# A Nanobody Against an Acidic Patch on a HEAT Repeat Protein

A lone leucine interrupts a run of acidic residues in a HEAT repeat domain-containing protein from Dictyoglomus. It and the surrounding helices and loops formed the target site for a 120-residue nanobody (VHH).

Target sequence: MRNELVEVFVKYGKSIIPILIERLKEEDLEIKSSTIIALGRIGDKSVVPHIVEVLNNHEELAVVCAGALAKIGDKSALCQTSYNIRIKFYRTSFYARKDKKAS

Starting nanobody: QVQLQESGGGLVQPGGSLRLSCTASESNAPLLLMGWYRQISGKERELVARINLRTDRIDYSDSVKGRFTITRDNTKNTVYLQMNSLKRGDTAVYYCNAYRLEDGRMRGIWGQGTQVTVSS

Modelled complex:
Amino acid sequence: MRNELVEVFVKYGKSIIPILIERLKEEDLEIKSSTIIALGRIGDKSVVPHIVEVLNNHEELAVVCAGALAKIGDKSALCQTSYNIRIKFYRTSFYARKDKKAS
Amino acid sequence: QVQLQESGGGLVQPGGSLRLSCTASESNAPLLLMGWYRQISGKERELVARINLRTDRIDYSDSVKGRFTITRDNTKNTVYLQMNSLKRGDTAVYYCNAYRLEDGRMRGIWGQGTQVTVSS
């Protein structure tokens, strides 16, 4: 279901971007995450400021945001994001490594 | 796979207090966030309180700041929502919620919901 919805959004392309930007305002982080993934796959640079805003306000979505920005290919936003993401990647990688060892 | 077991809730008079608890079932996958959303009748589900389990950063909605406190038990997969100075506008179904990162995607897990009714 969730993967199917992202695929539908990507199929519509740039025309659905205004709707996706409204979806970014949803408080459910799964909805934000799937929306960011769809925006990254559509690849329109006009959404970069919106993704950066989510990254700045929701550190827990940093990996998802970085992936989307990389797919869009905006070098300036990616450089700024890479600095912030390296700090957040350290925290995420630490917990993920610890959990794999514990299992 | 992960299931959330909620407890607490009920009927209370304005100005009263309630404490909700939520325990995540055992899982090999790490949880990143746990917290509470609520759905007031006729409205969309809204954030109440959420804690980042990696950093202990807490986010509250403006409507509950200063009245509600979210805490965690570090020895259990349990979070608590202490609700003080309850108002009739706090009447809602309260959903425990957790998120995990799965294959680069944020995945949400939701409890069954607990009714909180503030009425005189």
């Amino acid at each position: 279901m969730r993967n199917e919805l992202v695929e539908v959004f990507v199929k519509y392309g740039k025309s659905i971007i205004p709707i996706l930007i409204e979806r970014l305002k949803e408080e459910d982080l799964e909805i934000k995450s799937s929306t960011i993934i769809a925006l990254g796959r559509i690849g329109d640079k006009s959404v970069v400021p919106h993704i950066v805003e989510v990254l700045n306000n929701h550190e827990e979505l940093a990996v998802v945001c970085a992936g989307a920005l990389a797919k869009i290919g905006d070098k300036s936003a990616l450089c700024q994001t890479s600095y912030n993401i390296r700090i957040k990647f350290y925290r995420t990688s630490f917990y993920a490594r610890k959990d794999k060892k514990a299992s | 796979q992960v299931q959330l077991q909620e407890s607490g809730g009920g009927l209370v008079q304005p100005g009263g207090s309630l404490r909700l608890s939520c325990t995540a079932s055992e899982s090999n996958a790490p949880l990143l966030l746990m917290g509470w959303y609520r759905q007031i009748s006729g409205k969309e589900r809204e954030l109440v309180a959420r804690i980042n389990l990696r950093t202990d950063r807490i986010d509250y909605s403006d409507s509950v700041k200063g009245r509600f406190t979210i805490t965690r038990d570090n020895t259990k997969n349990t979070v608590y929502l202490q609700m003080n100075s309850l108002k009739r506008g706090d009447t809602a179904v309260y959903y425990c919620n957790a998120y995990r990162l799965e294959d680069g995607r944020m995945r949400g897990i939701w409890g069954q919901g607990t009714q909180v009714t503030v009425s005189s």

All structures here were modeled, and every effect on binding is a prediction rather than a measurement. Each variant was built from, and compared with, the best design so far, called the reference. Substitutions always belong to the nanobody, and numbering runs sequentially along each chain, without an antibody numbering scheme.

## CDR3 and the target's helices

Relative to the starting design, R107Y in CDR3 was predicted to strengthen the interaction. The starting nanobody had no reliable placement on the target, whereas the new Tyr107 lay against target Arg2. An aromatic ring can accommodate a neighboring arginine where another positive charge would repel it, which may explain the gain. This variant became the reference.

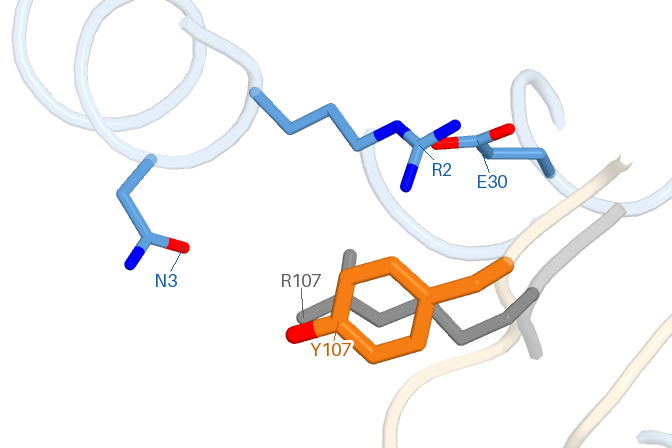
R107Y is shown near target Arg2, Asn3 and Glu30, with the old side chain in gray, the new one in orange and target residues in blue. Dashes in these pictures mark polar contacts in a single prediction; only those that persist from model to model count as bonds in the text.

Against that reference, G104H/R105Y/G108E was probably a far weaker binder, and it could not be placed with confidence. In the reference, Gly104 grazed target Ile37 and Val64, Arg105 hydrogen-bonded to Asn3 and rested on Ile37, and the Gly108 backbone hydrogen-bonded to Arg2 and Glu30. Side chains in place of the glycines may have crowded the loop, but no single substitution could be blamed.

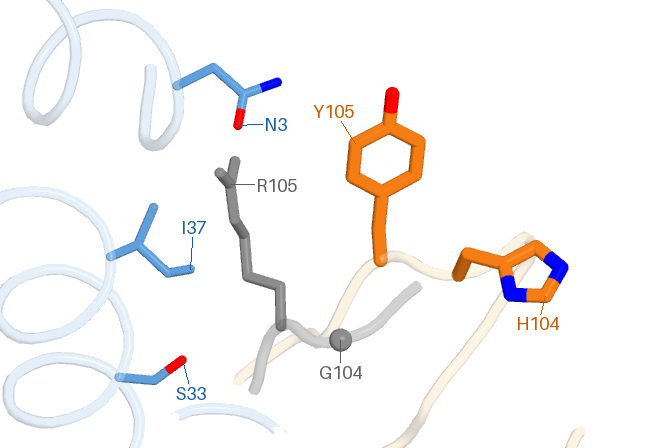
R105Y and G104H are laid onto the reference pose beside target Asn3, Ser33 and Ile37.

For G104Q/R105V/Y107Q, the computed result was a large loss, with no dependable pose. Valine lacks the reach and hydrogen-bonding groups that Arg105 offered target Asn3, and glutamine removed the ring that lay on target Arg2. Either change, or the added bulk at position 104, could have contributed.

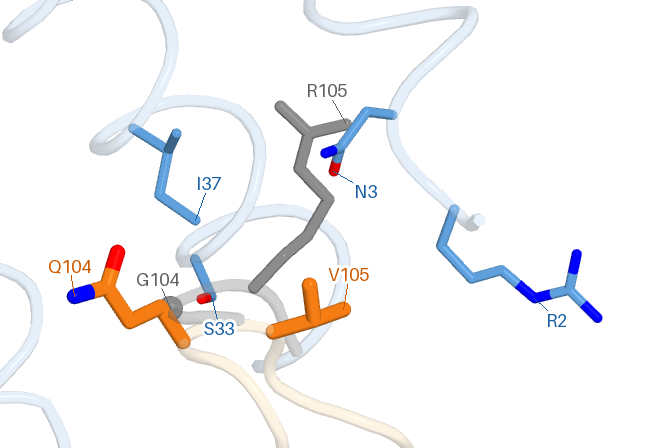
R105V and G104Q appear with target Arg2, Asn3, Ser33 and Ile37.

## CDR2 and CDR3 along the acidic loops

D59R in CDR2 made the modeled interaction stronger. Asp59 had made no consistent contact, but Arg59 formed a salt bridge with target Glu60 and a hydrogen bond to the backbone of target Asn57. A long, positive side chain plausibly suited this acidic loop better than a short, negative one. The gain came despite costs in CDR3: Arg105 lost its hydrogen bond to target Asn3 and approached the like-charged Arg41, and Gly108 lost its bond to target Arg2. D59R was carried forward.

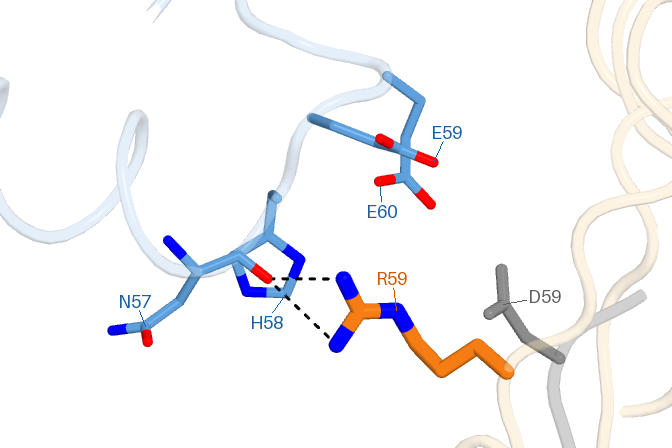
D59R is drawn beside target Asn57, His58, Glu59 and Glu60.

The Y99K variant, altered in CDR3, was expected to bind much more weakly than this reference. Tyr99 had hydrogen-bonded to target Asp28 and to the backbone of Leu29, while also packing against that leucine. With lysine, no credible pose emerged. Positive charge was apparently no replacement for a ring bearing a hydroxyl, even among acidic residues.

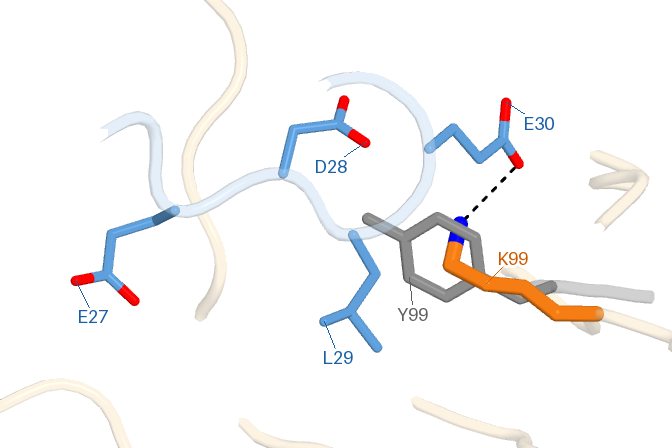
Y99K is shown with target Glu27, Asp28, Leu29 and Glu30.

When G108K was examined, the prediction was a steep loss, and the complex had no trustworthy arrangement. Gly108 had hydrogen-bonded to target Glu30 through its backbone. Lysine can make the same bond in principle, so the difficulty may have been its bulk or its narrower range of backbone conformations.

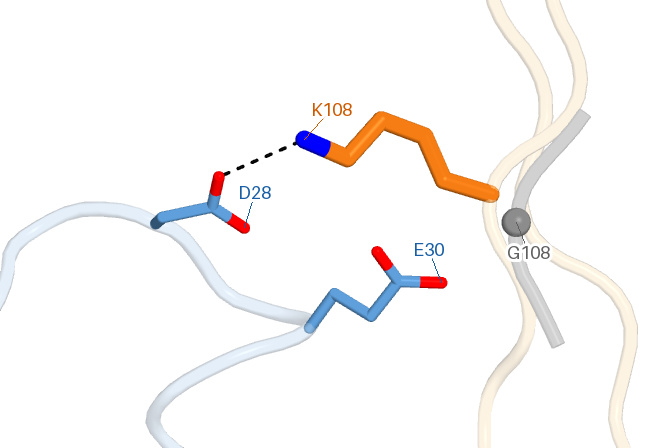
G108K is shown next to target Asp28 and Glu30.

Relative to the reference, R54Y/G104S/R105M greatly weakened the predicted interaction and left the pose undetermined. Arg54 in CDR2 had no stable partner, Gly104 brushed target Ser33, Ile37 and Val64, and Arg105 lay on Ile37 near Arg41. Methionine would have removed the repulsion from that arginine, but any benefit was hidden in the combination. Every variant that changed positions 104 and 105 fared badly, although neither position was tested alone.

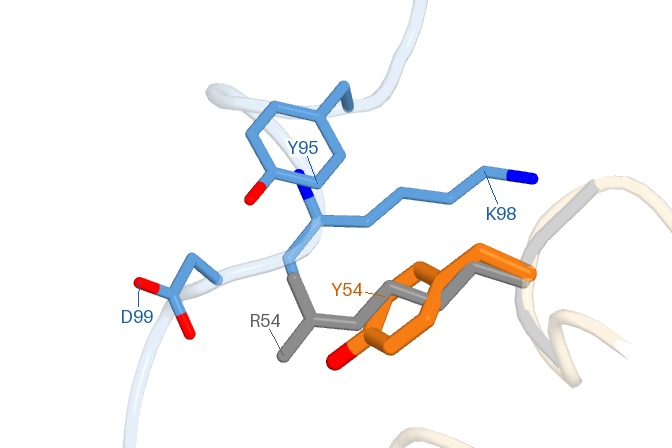
R54Y is laid onto the reference pose near target Tyr95, Lys98 and Asp99.

T55I/R59D/Y107R was probably a much poorer binder, with no convincing placement. It reversed both earlier improvements, removing the Arg59 salt bridge to target Glu60 and the Tyr107 ring, which by then rested on target Asn3. The reversals could have accounted for the loss, so little was learned about replacing Thr55, which had packed against target Thr92.

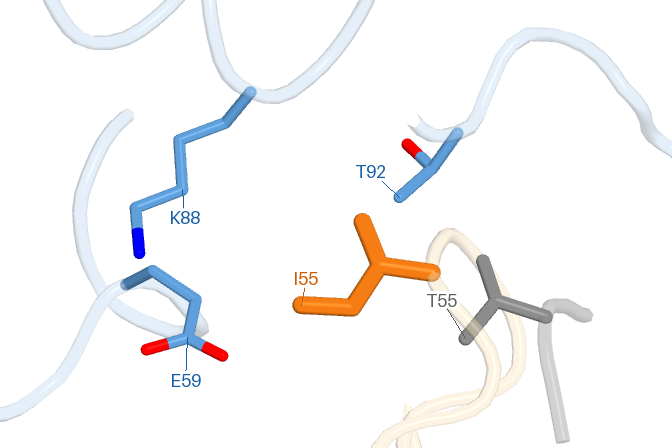
T55I appears alongside target Glu59, Lys88 and Thr92.

For R50P in CDR2, the computed outcome was a severe loss, and the nanobody found no reliable position. Arg50 had packed against target Leu29 and formed a salt bridge with Glu60, using both its hydrocarbon stem and its charged tip. Proline offers neither the reach nor the charge, and it may also have distorted the strand.

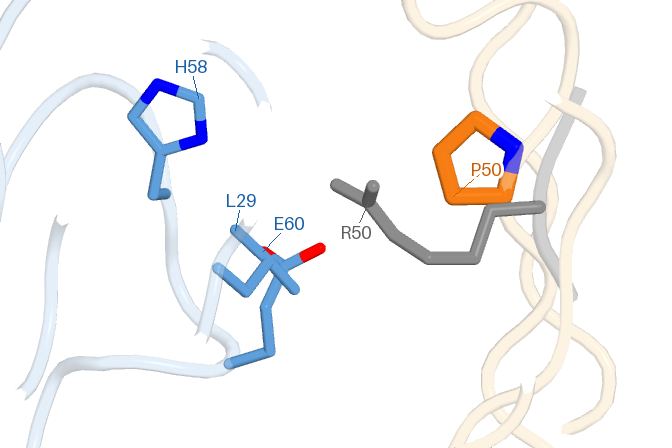
R50P is laid onto the reference pose beside target Leu29, His58 and Glu60.

R54G/T55G/Y107W made the predicted interaction far weaker, leaving no well-defined complex. Arg54 had lacked a regular contact, but the substitutions removed the side chain that lay on target Thr92 and enlarged the ring on target Asn3. Adjacent glycines may have loosened CDR2, or tryptophan may have fitted poorly; the variant could not distinguish these explanations.

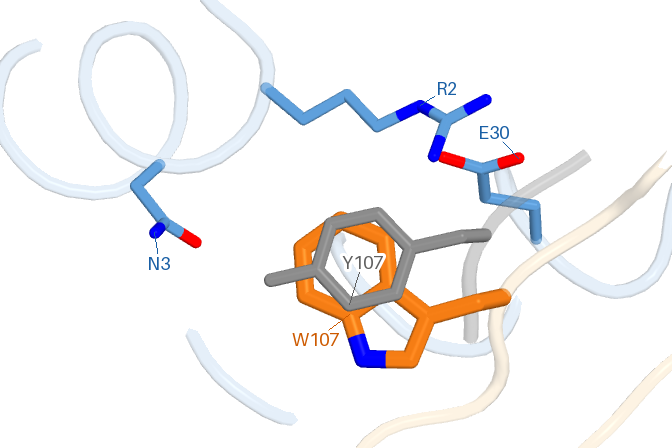
Y107W is drawn with target Arg2, Asn3 and Glu30.

## CDR1 and CDR2 at the target's Glu59 and Glu60

Compared with the reference, L32R/L33A/T55H was probably a much stronger binder. In CDR1, Leu32 had made no lasting contact and Leu33 had packed against target Glu60. Their replacements made only light contact, Arg32 with target Glu60 and Ala33 with Leu29 and Glu60. In CDR2, position 55 moved from target Thr92 to pack, as histidine, against Glu59.

The surrounding contacts rearranged as well. Nanobody Arg50 traded its salt bridge with target Glu60 for one with Glu27 and hydrogen-bonded to that residue's backbone, while nanobody Asn52 gained a hydrogen bond to target Glu59. Nanobody Leu47 lost its backbone hydrogen bond to target Glu27, and nanobody Arg57 its salt bridge to Glu59. Less hydrophobic bulk and more positive charge may have let the nanobody settle better against the acidic loop, though the credit could not be divided. All three substitutions entered the reference.

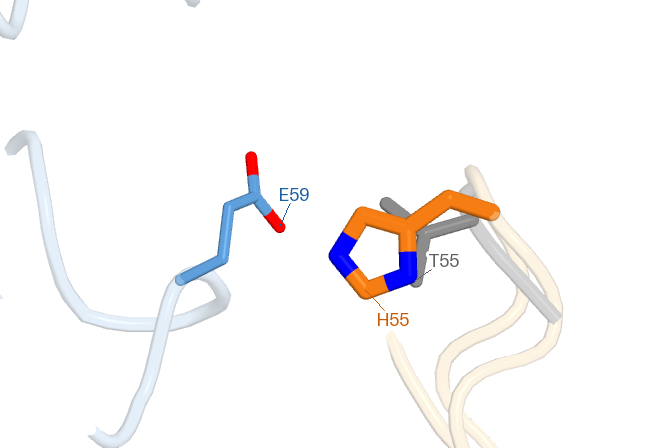
T55H is shown beside target Glu59, with the previous nanobody laid onto the new pose.

## Around the target's Leu29 and its flanking loops

The predicted result for Y99M was a large loss against the new reference. Methionine packed against target Leu29 and Glu30, but gave up the tyrosine's packing on Asp28 and its hydrogen bonds to Asp28 and the Leu29 backbone. Nanobody Met106 also shifted from target Glu60 toward Ser33. Hydrophobic contact alone seemed insufficient at position 99.

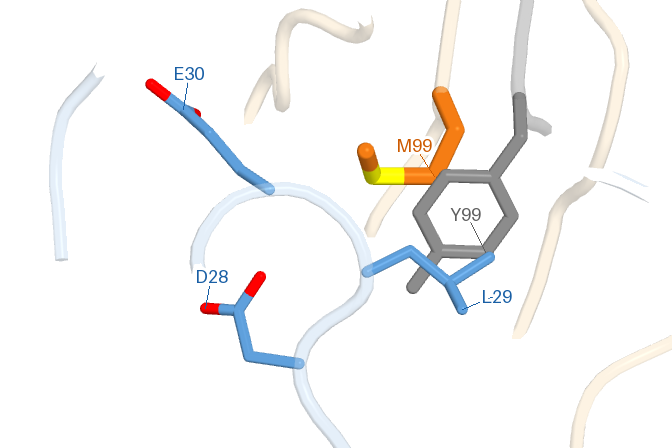
Y99M is drawn with target Asp28, Leu29 and Glu30.

Relative to the reference, R32H weakened the modeled interaction. Histidine skimmed target Glu60 just as arginine had, so the direct contact did not explain the difference. Elsewhere, nanobody Asn52 lost its hydrogen bond to target Glu59, and Tyr99 no longer packed against target Asp28. Arginine's more dependable positive charge may have helped to position the nanobody over the acidic surface.

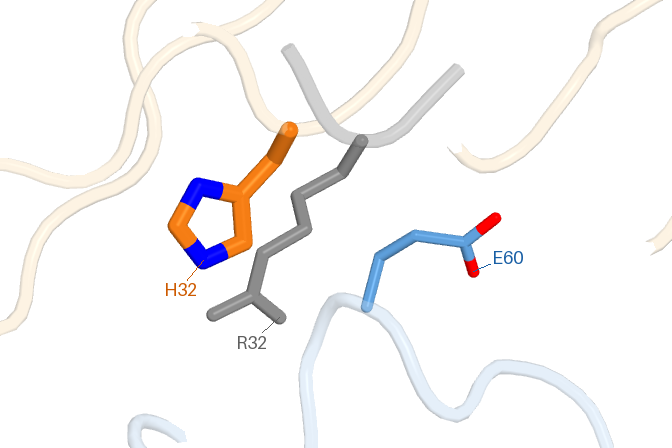
R32H is shown near target Glu60.

The R50Y variant was likely to be a weaker binder than the reference. Tyrosine kept the packing on target Leu29, added packing on Glu60 and hydrogen-bonded to His58. However, the salt bridge and hydrogen bond from position 50 to target Glu27 disappeared. Nanobody Arg59 lost its own salt bridge to Glu27, gaining a hydrogen bond to the target's Asn57 backbone. The new contacts apparently did not repay the lost charge pairing.

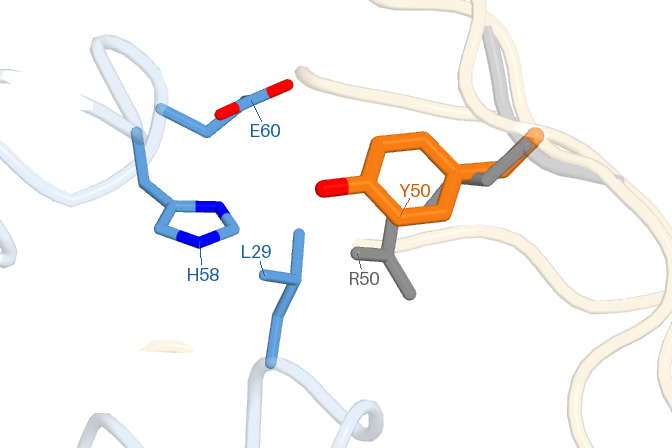
R50Y appears with target Leu29, His58 and Glu60, with the reference nanobody laid onto the new pose.

G108K was examined again on this reference and gave a predicted loss, milder than before and with a defined pose. Lysine kept the backbone hydrogen bond to target Glu30, packed against Asp28 and Glu30, and formed a salt bridge with Asp28. Nanobody Arg32 also came to rest on target Glu60. Yet Tyr37, in the nanobody framework, lost its hydrogen bond to the target's Glu27 backbone and its packing on Glu27 and Asp28. The added side chain seemed to win local contacts by displacing a valuable neighbor.

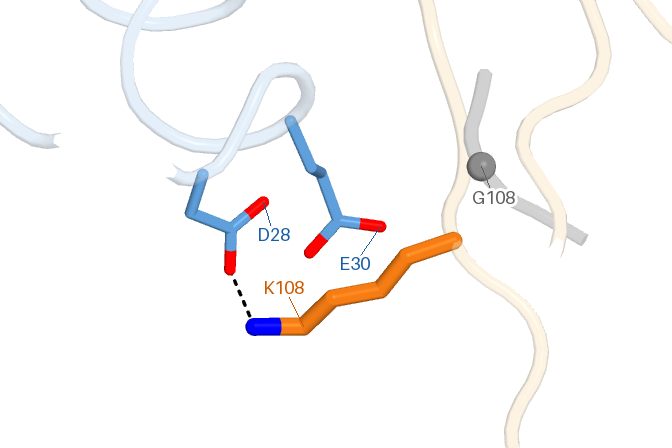
G108K is drawn beside target Asp28 and Glu30.

N28Y in CDR1 made the predicted interaction neither appreciably stronger nor weaker. Neither asparagine nor tyrosine kept contact with the target, consistent with a position outside the interface. The reference retained Asn28.

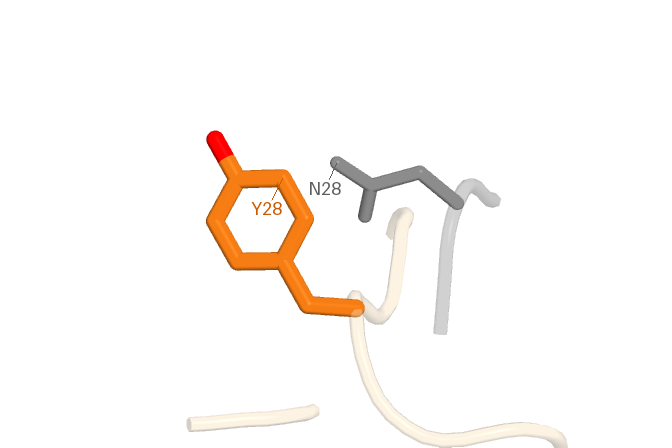
N28Y is shown with the reference nanobody laid onto the new pose and no target residue close enough to draw.

Against the reference, Y99L was probably a far weaker binder. Leucine still packed on target Leu29 but could not supply the tyrosine's hydrogen bonds, and contact with Asp28 vanished. The disturbance spread: nanobody Tyr37 lost its packing on target Glu27, Arg59 lost its packing on target His58, and Met106 left target Leu29 while gaining contact with Ser33.

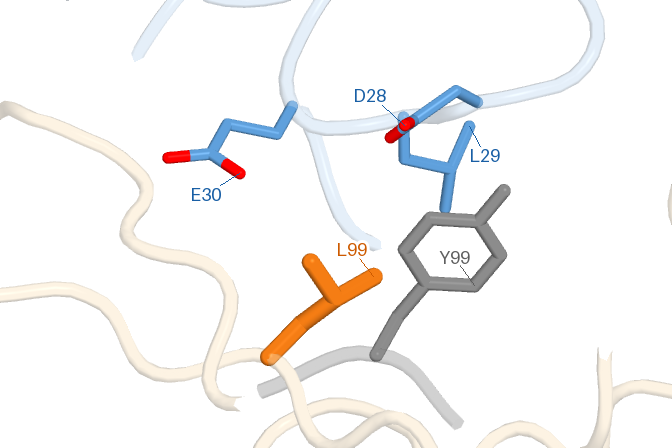
Y99L appears with target Asp28, Leu29 and Glu30.

For Y99R, the computed result was a large loss, with no reliable pose. Arginine can donate hydrogen bonds and might have paired with target Asp28, yet it did not stand in for tyrosine. Taken with the lysine, methionine and leucine variants, this suggested that the site needed a rigid ring against target Leu29 together with a precisely placed hydroxyl.

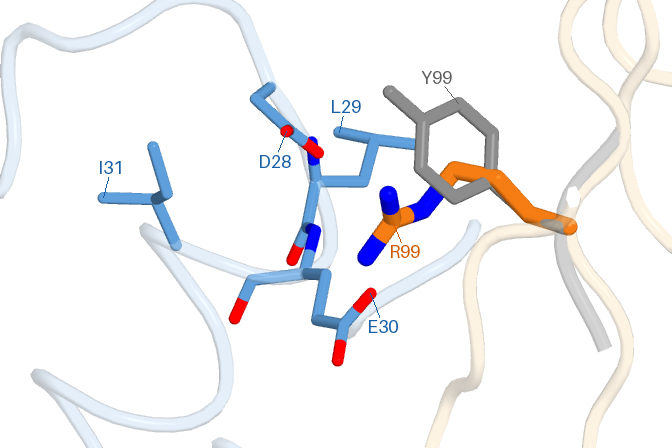
Y99R is laid onto the reference pose near target Asp28, Leu29, Glu30 and Ile31.

## The interface as a whole

The best design carried L32R/L33A/T55H/D59R/R107Y. It was predicted to bind far better than the starting nanobody, and its interface was modeled with confidence.

Final nanobody: QVQLQESGGGLVQPGGSLRLSCTASESNAPLRAMGWYRQISGKERELVARINLRHDRIRYSDSVKGRFTITRDNTKNTVYLQMNSLKRGDTAVYYCNAYRLEDGRMYGIWGQGTQVTVSS

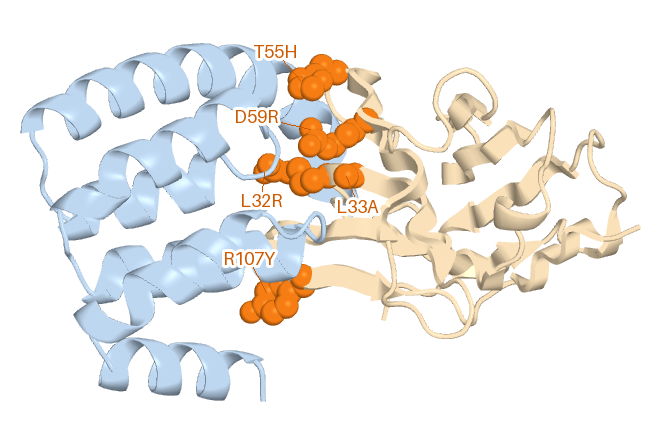
The whole final complex is shown with the target in pale blue, the nanobody in pale orange and the side chains that differ from the start as orange spheres.

The predictions favored a binder that covers target Leu29 while satisfying the acidic residues around it. Tyrosine was best at nanobody position 99, where it combined packing with hydrogen bonds. Arginines at 50 and 59 paired with target Glu27, supported by framework Tyr37 and Leu47. At the other acidic loop, nanobody Asn52, Arg54 and His55 engaged target Glu59, with Asn52 also reaching Glu60 and Arg54 reaching Thr92. Nearby, arginine was preferred to histidine at 32, and a small alanine at 33 belonged to the favored combination.

In CDR3, Leu101 supplied hydrophobic packing on target Val63, and Met106 on Leu29, Glu60 and Leu61. Arg105 spanned target Asn3 and Ile37, and Gly108 presented its backbone to Glu30. Tyr107 helped early, although it was not among the final interface's main contacts.

The models argued against aliphatic or basic replacements for Tyr99, removal of Arg50, an acidic residue at 59, lysine at 108 and, less certainly, changes to Gly104 and Arg105. They favored positive charge on this acidic target only where it left the neighboring packing and hydrogen bonds of the tyrosines intact.